The starting design is a 90-residue minibinder aimed at a YgjP-like metallopeptidase domain-containing protein from an unclassified Streptomyces. The target sequence may cover just one domain of that protein. All structures and binding effects described here are computed, not measured in a laboratory.

Target: GGRAIAEWYAACGSRWLTVRMPSYAGMIGVSSKALVVRDLGPRWGACAPDGTITVHWAVLQLPAALVDLVLVHELCHLRAPGHGAAFRGLVRRTLPDADERERRFAEEEPELWRGAVR

Starting design: DAERLIAEARRRLESLTRTLESGSPAAVERDMSRIIDLLAAALELATDDREFMQALRIGDALARVLRELQKLSPSLRRKRKSNFRFSFFS

Modelled complex:
């Protein structure tokens, strides 16, 4: 039951985000090596040193604007390490309403279904 | 086509919500499996944001059904929520 749904989210997310990512990558001026959607434990996203962007499958339950926030956050790490002013500026340039999206994300993420039923 | 498969999945989802209220967990699981199969087939055909978003919303409803089933098993509900922590912005 739950594993099948999680696997479907991962498959759908992989297809969907592959379509969405190029526009954001272009706006930011970066190129990722790969996009992976999978279980990522306690993290919603990651940017690996090799340029691989990973998004947790559970993120796909969020409204598109919040999914985009996660995607943009990780893409920005390809250009601006850490979470300082340069990083935040890049995120805000890419998503002018980033602060509002971050507030919404904090409100909605605790309600997400995050695991399979045993 | 993807749109047709999504419409069928949505129709079955409507029946599932009634089954959840009065049916057995086994019946609910069987109906969910059928919906997942339709969503998987739709994914193979989907090409644009609208189709992906429509399918995702059905997936959301299925996840919500699983959360309701988890409420019938308190040990799973309590432990699962306390074990996930997101520090994306910290």
């Amino acid at each position: 039951g739950g594993r099948a749904i999680a696997e479907w989210y991962a498959a759908c997310g992989s297809r969907w985000l592959t379509v969405r990512m190029p526009s954001y990558a272009g706006m930011i001026g970066v190129s990722s090596k790969a996009l992976v959607v999978r279980d990522l434990g306690p993290r919603w996203g990651a940017c690996a040193p090799d340029g691989t962007i990973t998004v947790h499958w559970a993120v796909l339950q969020l409204p598109a604007a919040l999914v985009d926030l996660v995607l943009v956050h990780e893409l920005c790490h390809l250009r601006a390490p850490g979470h300082g002013a340069a990083f935040r500026g890049l995120v805000r340039r890419t998503l002018p309403d980033a602060d509002e999206r971050e507030r919404r994300f904090a409100e909605e993420e605790p309600e997400l279904w995050r695991g399979a039923v045993r | 086509d993807a749109e047709r498969l999504i419409a069928e999945a949505r129709r079955r989802l409507e029946s599932l919500t009634r089954t959840l209220e009065s049916g057995s967990p086994a019946a609910v699981e069987r109906d969910m499996s059928r919906i997942i199969d339709l969503l998987a087939a739709a994914l193979e055909l989907a090409t644009d944001d609208r189709e992906f978003m429509q399918a995702l919303r059905i997936g959301d409803a299925l996840a919500r059904v699983l959360r309701e089933l988890q409420k019938l098993s308190p040990s799973l509900r309590r432990k699962r929520k306390s074990n996930f922590r997101f520090s994306f912005f910290s």

The binder lays its second and third helices against a helical face of the target that includes Ile5, Trp8, Tyr9, Arg15 and Trp16. The third helix continues past the target's Gln61 and Trp113. Beyond it, a tail rich in phenylalanine reaches the target's Trp44, Val70 and Phe105. Each step makes one mutation in the binder and compares it with the running best, which begins as the starting design.

Problem: Would the Ala40→Ser variant be predicted to bind more weakly than the running best, or more strongly?

Solution: Much more weakly, most likely. Both side chains only graze the target's Trp8 from the second helix. Elsewhere, the binder's Leu43 stops packing against target Arg15, and its Asp49 loses its links to target Trp16 and Arg20. Serine is more polar and less suited to helices than alanine, so it may disturb how this helix sits.

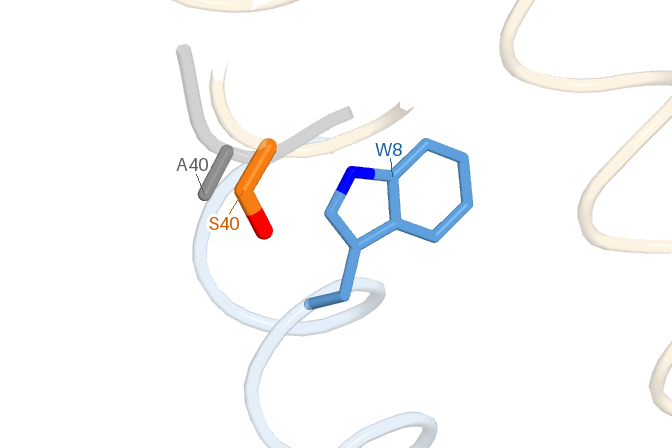
Ala40→Ser beside target Trp8, with the old side chain gray, the new one orange and target residues blue, as in all the close-ups. Each close-up shows one of several predicted models, with close polar atoms joined by dashes; some don't hold up in repeat predictions, and the text doesn't count them.

Problem: How should Arg67→Gly rank against the running best in predicted binding?

Solution: About level. In the third helix, Arg67 forms a salt bridge and a backbone hydrogen bond with the target's Glu111 and leans against its Trp113. Glycine keeps none of this, which suggests these contacts add little net benefit. Arg67 stays.

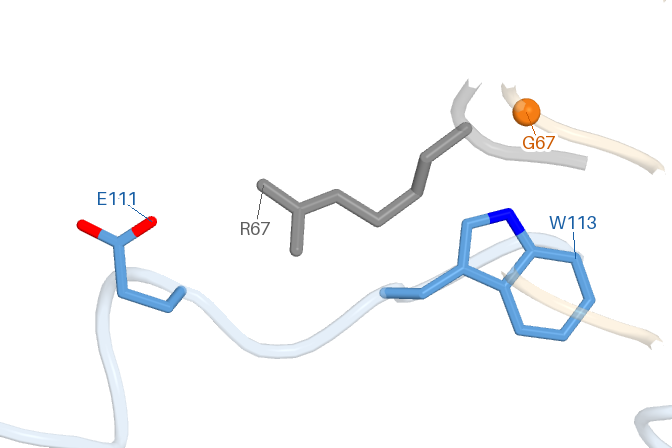
Arg67→Gly with target Glu111 and Trp113.

Problem: Is Ser75→Tyr predicted to be a favourable change for binding?

Solution: No, it is strongly unfavourable. Serine and tyrosine alike only brush the target's Arg118 from this loop, so the large ring finds no new surface to grip. Distant contacts shift in both directions, and the local ones do not explain the drop.

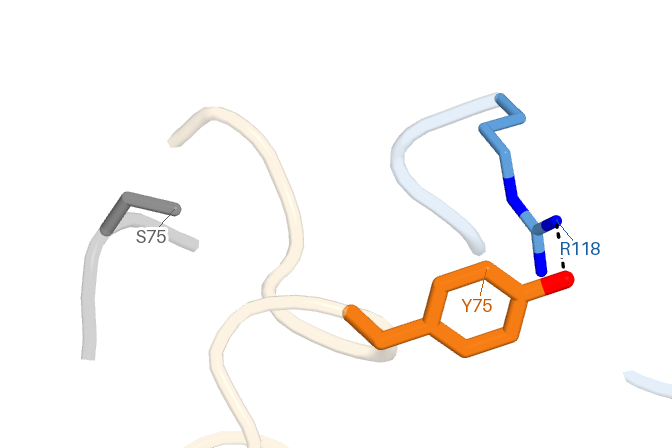
Ser75→Tyr near target Arg118, with the old binder superimposed on the new pose.

Problem: Does Ala63→Glu leave predicted binding intact?

Solution: No, it impairs it severely. Glutamate touches the target's Trp113, as alanine does, while the binder's Leu39 and Leu56 lose contacts with target Trp8. This part of the third helix faces a largely nonpolar patch, where a carboxylate probably gives up water without finding a charged partner.

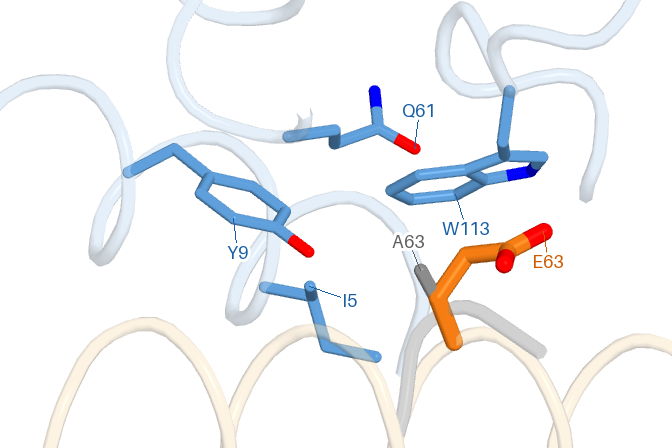
Ala63→Glu among target Ile5, Tyr9, Gln61 and Trp113.

Problem: Is the Ile36→Val variant expected to bind more tightly than the running best?

Solution: No, less tightly. Valine still meets the target's Ala4 and Ile5 from the second helix, but it is one carbon smaller and may fill the space less snugly. Farther away, the binder's Asp49 lets go of target Trp16 and Arg20.

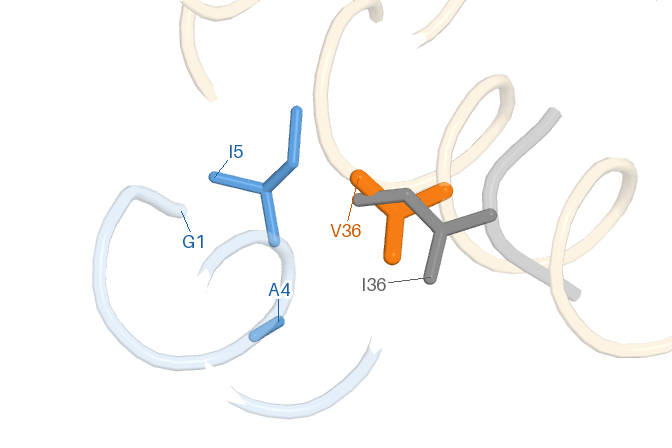
Ile36→Val with target Gly1, Ala4 and Ile5.

Problem: Does Leu56→Ala weaken or strengthen binding in the model?

Solution: It weakens it greatly. Leu56 reaches from the third helix into a pocket lined by the target's Trp8, Tyr9, Cys12, Trp16 and Leu60. With alanine there, the binder cannot be placed reliably on the target. The leucine appears to be a central hydrophobic anchor that a methyl group cannot replace.

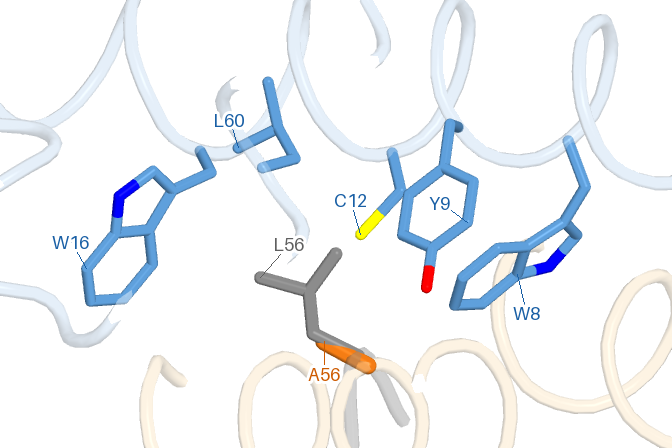
Leu56→Ala amid target Trp8, Tyr9, Cys12, Trp16 and Leu60.

Problem: Would Ser90→Asp make predicted binding weaker or stronger?

Solution: Far weaker, most likely. The binder's last residue goes from skimming the target's His83 to making a backbone hydrogen bond with it. Meanwhile, the binder's Leu43 and Asp49 lose contacts around target Arg15, Trp16 and Arg20. The added negative charge may be unwelcome, but the nearby contacts give no clear reason.

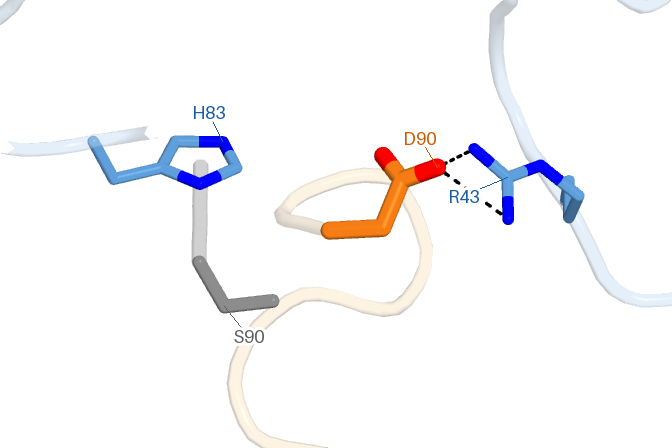
Ser90→Asp near target Arg43 and His83, with the old binder superimposed on the new pose.

Problem: Where should Asp49→Gln be ranked against the running best in computed binding?

Solution: Far below it. Near the start of the third helix, Asp49 hydrogen-bonds to the target's Trp16 and forms a salt bridge with its Arg20. The longer, neutral glutamine only skirts Trp16, and the binder's Leu56 also loses touch with that ring. A short acidic side chain seems to suit this positively charged edge.

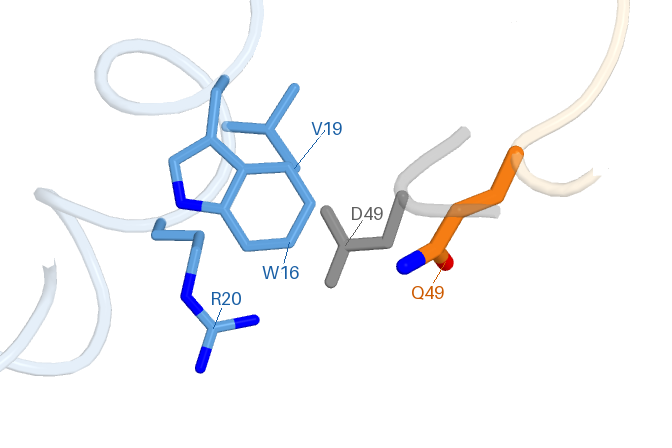
Asp49→Gln with target Trp16, Val19 and Arg20.

Problem: Could Phe52→Ile be a favourable change for binding?

Solution: No, it is predicted to be unfavourable. Phe52, in the third helix, lies against the target's Arg15 and Trp16, and isoleucine reaches both as well. A flat aromatic ring probably fits beside arginine and tryptophan better than a smaller, branched side chain does.

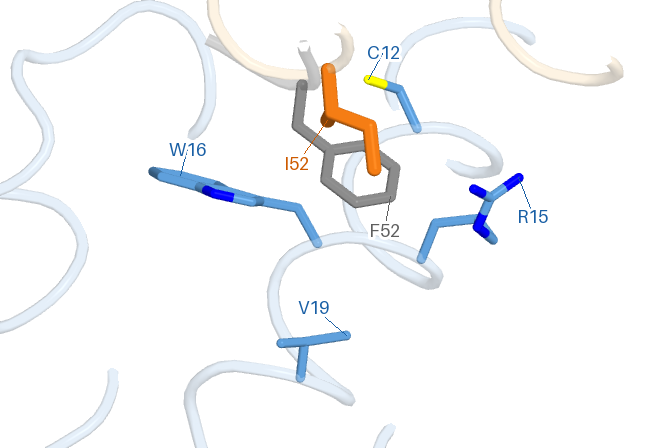
Phe52→Ile with target Cys12, Arg15, Trp16 and Val19.

Problem: Does modelled binding remain intact with Asp60→Asn?

Solution: Yes, and it improves. Asparagine preserves this third-helix position's hydrogen bonds to the target's Tyr9 and its contact with target Gln61, and the binder's Ala63 now touches both. Removing the charge may make the side chain cheaper to bury. The gain comes even though the binder's Asp49 loses its links to target Trp16 and Arg20, so their loss alone cannot account for the earlier drops. Asn60 is carried into the new running best.

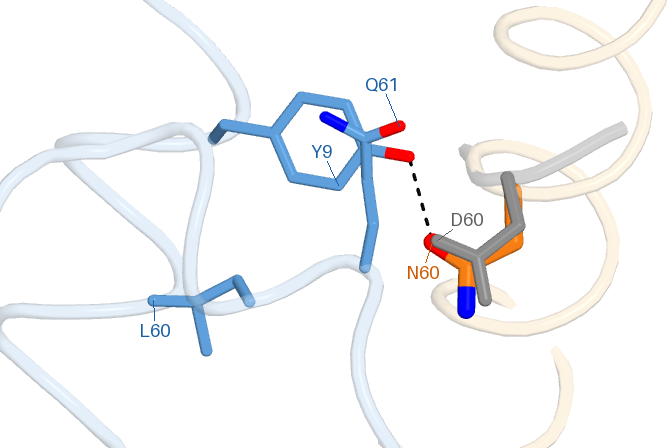
Asp60→Asn with target Tyr9, Leu60 and Gln61.

Problem: Does the Asn60→Arg variant bind more tightly than the running best, by prediction?

Solution: No, less tightly. Arginine makes new hydrogen bonds to the backbone of the target's Gln61 and Leu62, but gives up the side-chain bond to target Tyr9. With asparagine ahead of both aspartate and arginine, the site seems to prefer a compact, neutral polar group.

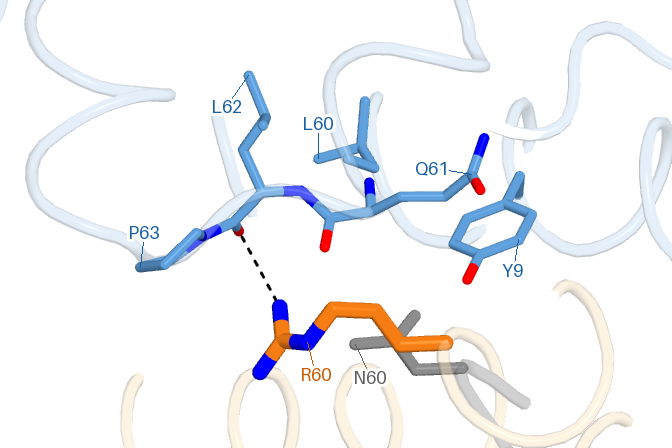
Asn60→Arg with target Tyr9, Leu60, Gln61, Leu62 and Pro63.

Problem: Is Phe52→Lys expected to weaken or strengthen binding?

Solution: To weaken it sharply. In the running best, Phe52 covers the target's Cys12, Arg15 and Trp16, whereas lysine holds no lasting contact. The binder's Ala46 also loses its backbone hydrogen bond to target Arg15. Isoleucine at least kept a nonpolar surface here; lysine probably fares worse because it brings a positive charge close to that arginine.

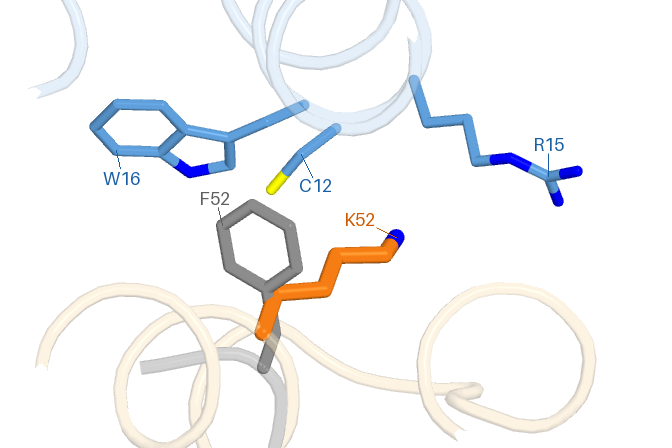
Phe52→Lys with target Cys12, Arg15 and Trp16.

Problem: Would the Phe89→Gln variant be expected to bind more weakly or more strongly than the running best?

Solution: Probably neither; the two are roughly equal. In the tail, Phe89 rests against the target's His73, His83 and Glu102 and makes a backbone hydrogen bond to His83. Glutamine retains only a glancing contact with His83, while the binder's Leu43 and Asp49 regain contacts elsewhere. The ring looks dispensable, though those gains could mask a cost. Phe89 stays.

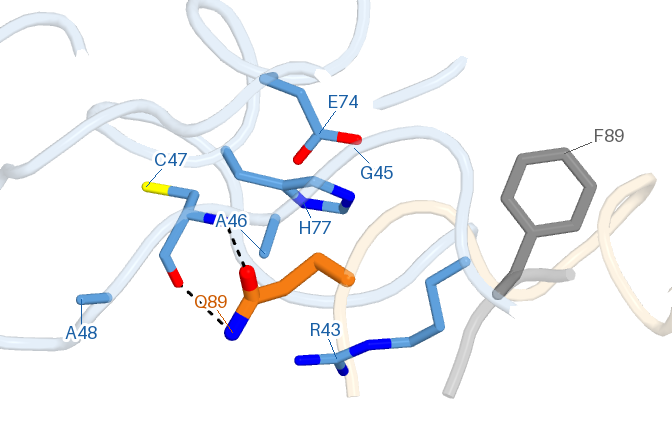
Phe89→Gln near target Arg43, Gly45, Glu74 and His77, with the old binder superimposed on the new pose.

Problem: How should Ala63→Ile be placed relative to the running best in predicted binding?

Solution: Above it. Alanine here touches the target's Tyr9 and Gln61, and isoleucine keeps both while also reaching target Ile5 and Trp113. The binder's Asp49 recovers its links to target Trp16 and Arg20 too. Taken with the glutamate result, this suggests a space that has room for a larger side chain, provided it is hydrophobic. Ile63 joins Asn60 in the running best.

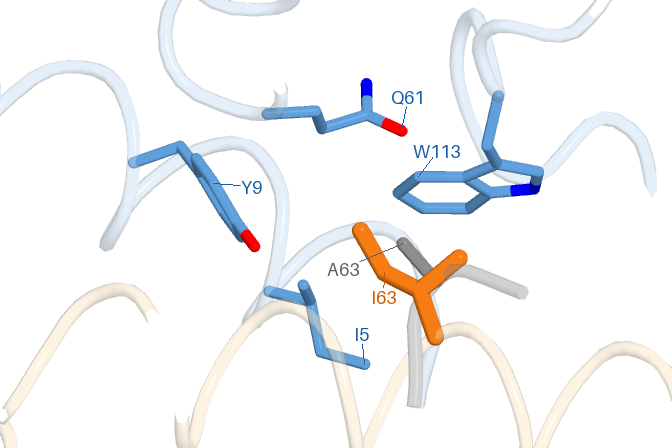
Ala63→Ile among target Ile5, Tyr9, Gln61 and Trp113.

Problem: Does the model count Lys81→Asp as favourable for binding?

Solution: It counts it as neutral. From its loop, Lys81 makes only faint contact with the target's Arg114 and Val117, and aspartate makes none that persists. Reversing the charge probably matters little because the position is mostly exposed to water. Lys81 stays.

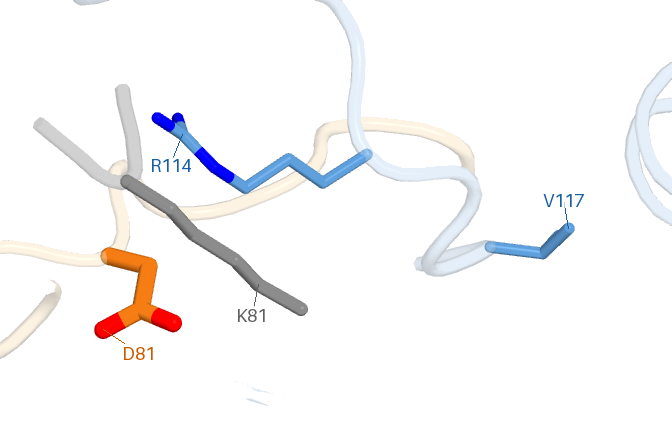
Lys81→Asp near target Arg114 and Val117.

Problem: Does Phe86→Arg leave expected binding intact?

Solution: Yes, essentially untouched. Phe86 nestles against the target's Trp44, Val70 and Phe105, while arginine finds no stable partner. As at position 89, a tail ring can go at little predicted cost, which hints that the helices provide most of the grip. Phe86 stays.

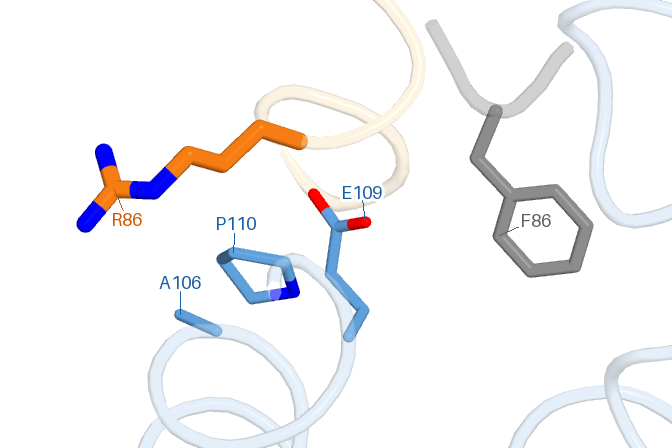
Phe86→Arg near target Ala106, Glu109 and Pro110, with the old binder superimposed on the new pose.

The best design overall carries Asp60→Asn and Ala63→Ile. It is predicted to bind far better than the starting design, and its interface is modelled with confidence.

Final design: DAERLIAEARRRLESLTRTLESGSPAAVERDMSRIIDLLAAALELATDDREFMQALRIGNALIRVLRELQKLSPSLRRKRKSNFRFSFFS

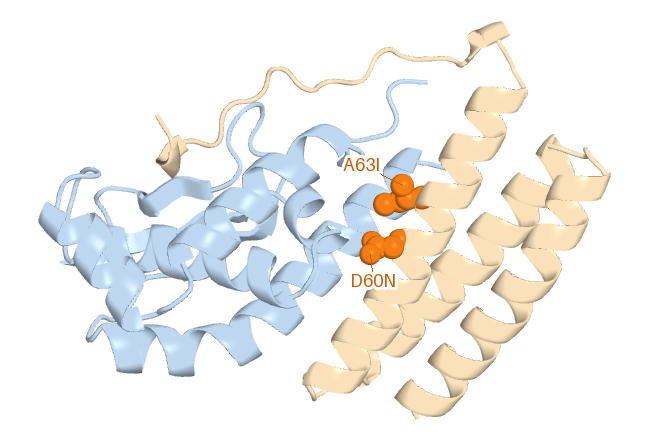
The whole final complex, with the target pale blue, the binder pale orange and the side chains that differ from the start shown as orange spheres.

For this target, the predictions favour an interface carried mainly by the binder's third helix. They call for leucine at 56 in the pocket around the target's Trp8 and Trp16, an aromatic ring at 52 beside target Arg15, and aspartate at 49 facing target Arg20. Position 60 does best with a small, neutral hydrogen-bonding side chain next to target Tyr9, and 63 with a sizeable hydrophobic one reaching target Ile5 and Trp113. On the second helix, isoleucine is preferred to valine at 36, and alanine to serine at 40.

The predictions argue against shrinking the hydrophobic anchors or placing a charge at 52, 60 or 63. They also disfavour tyrosine at 75 and aspartate at 90, for less obvious reasons. The binder's Arg67, Lys81, Phe86 and Phe89 each tolerate the one replacement tried, so its computed binding appears to depend much more on a close fit along the helices than on any one of these outer contacts.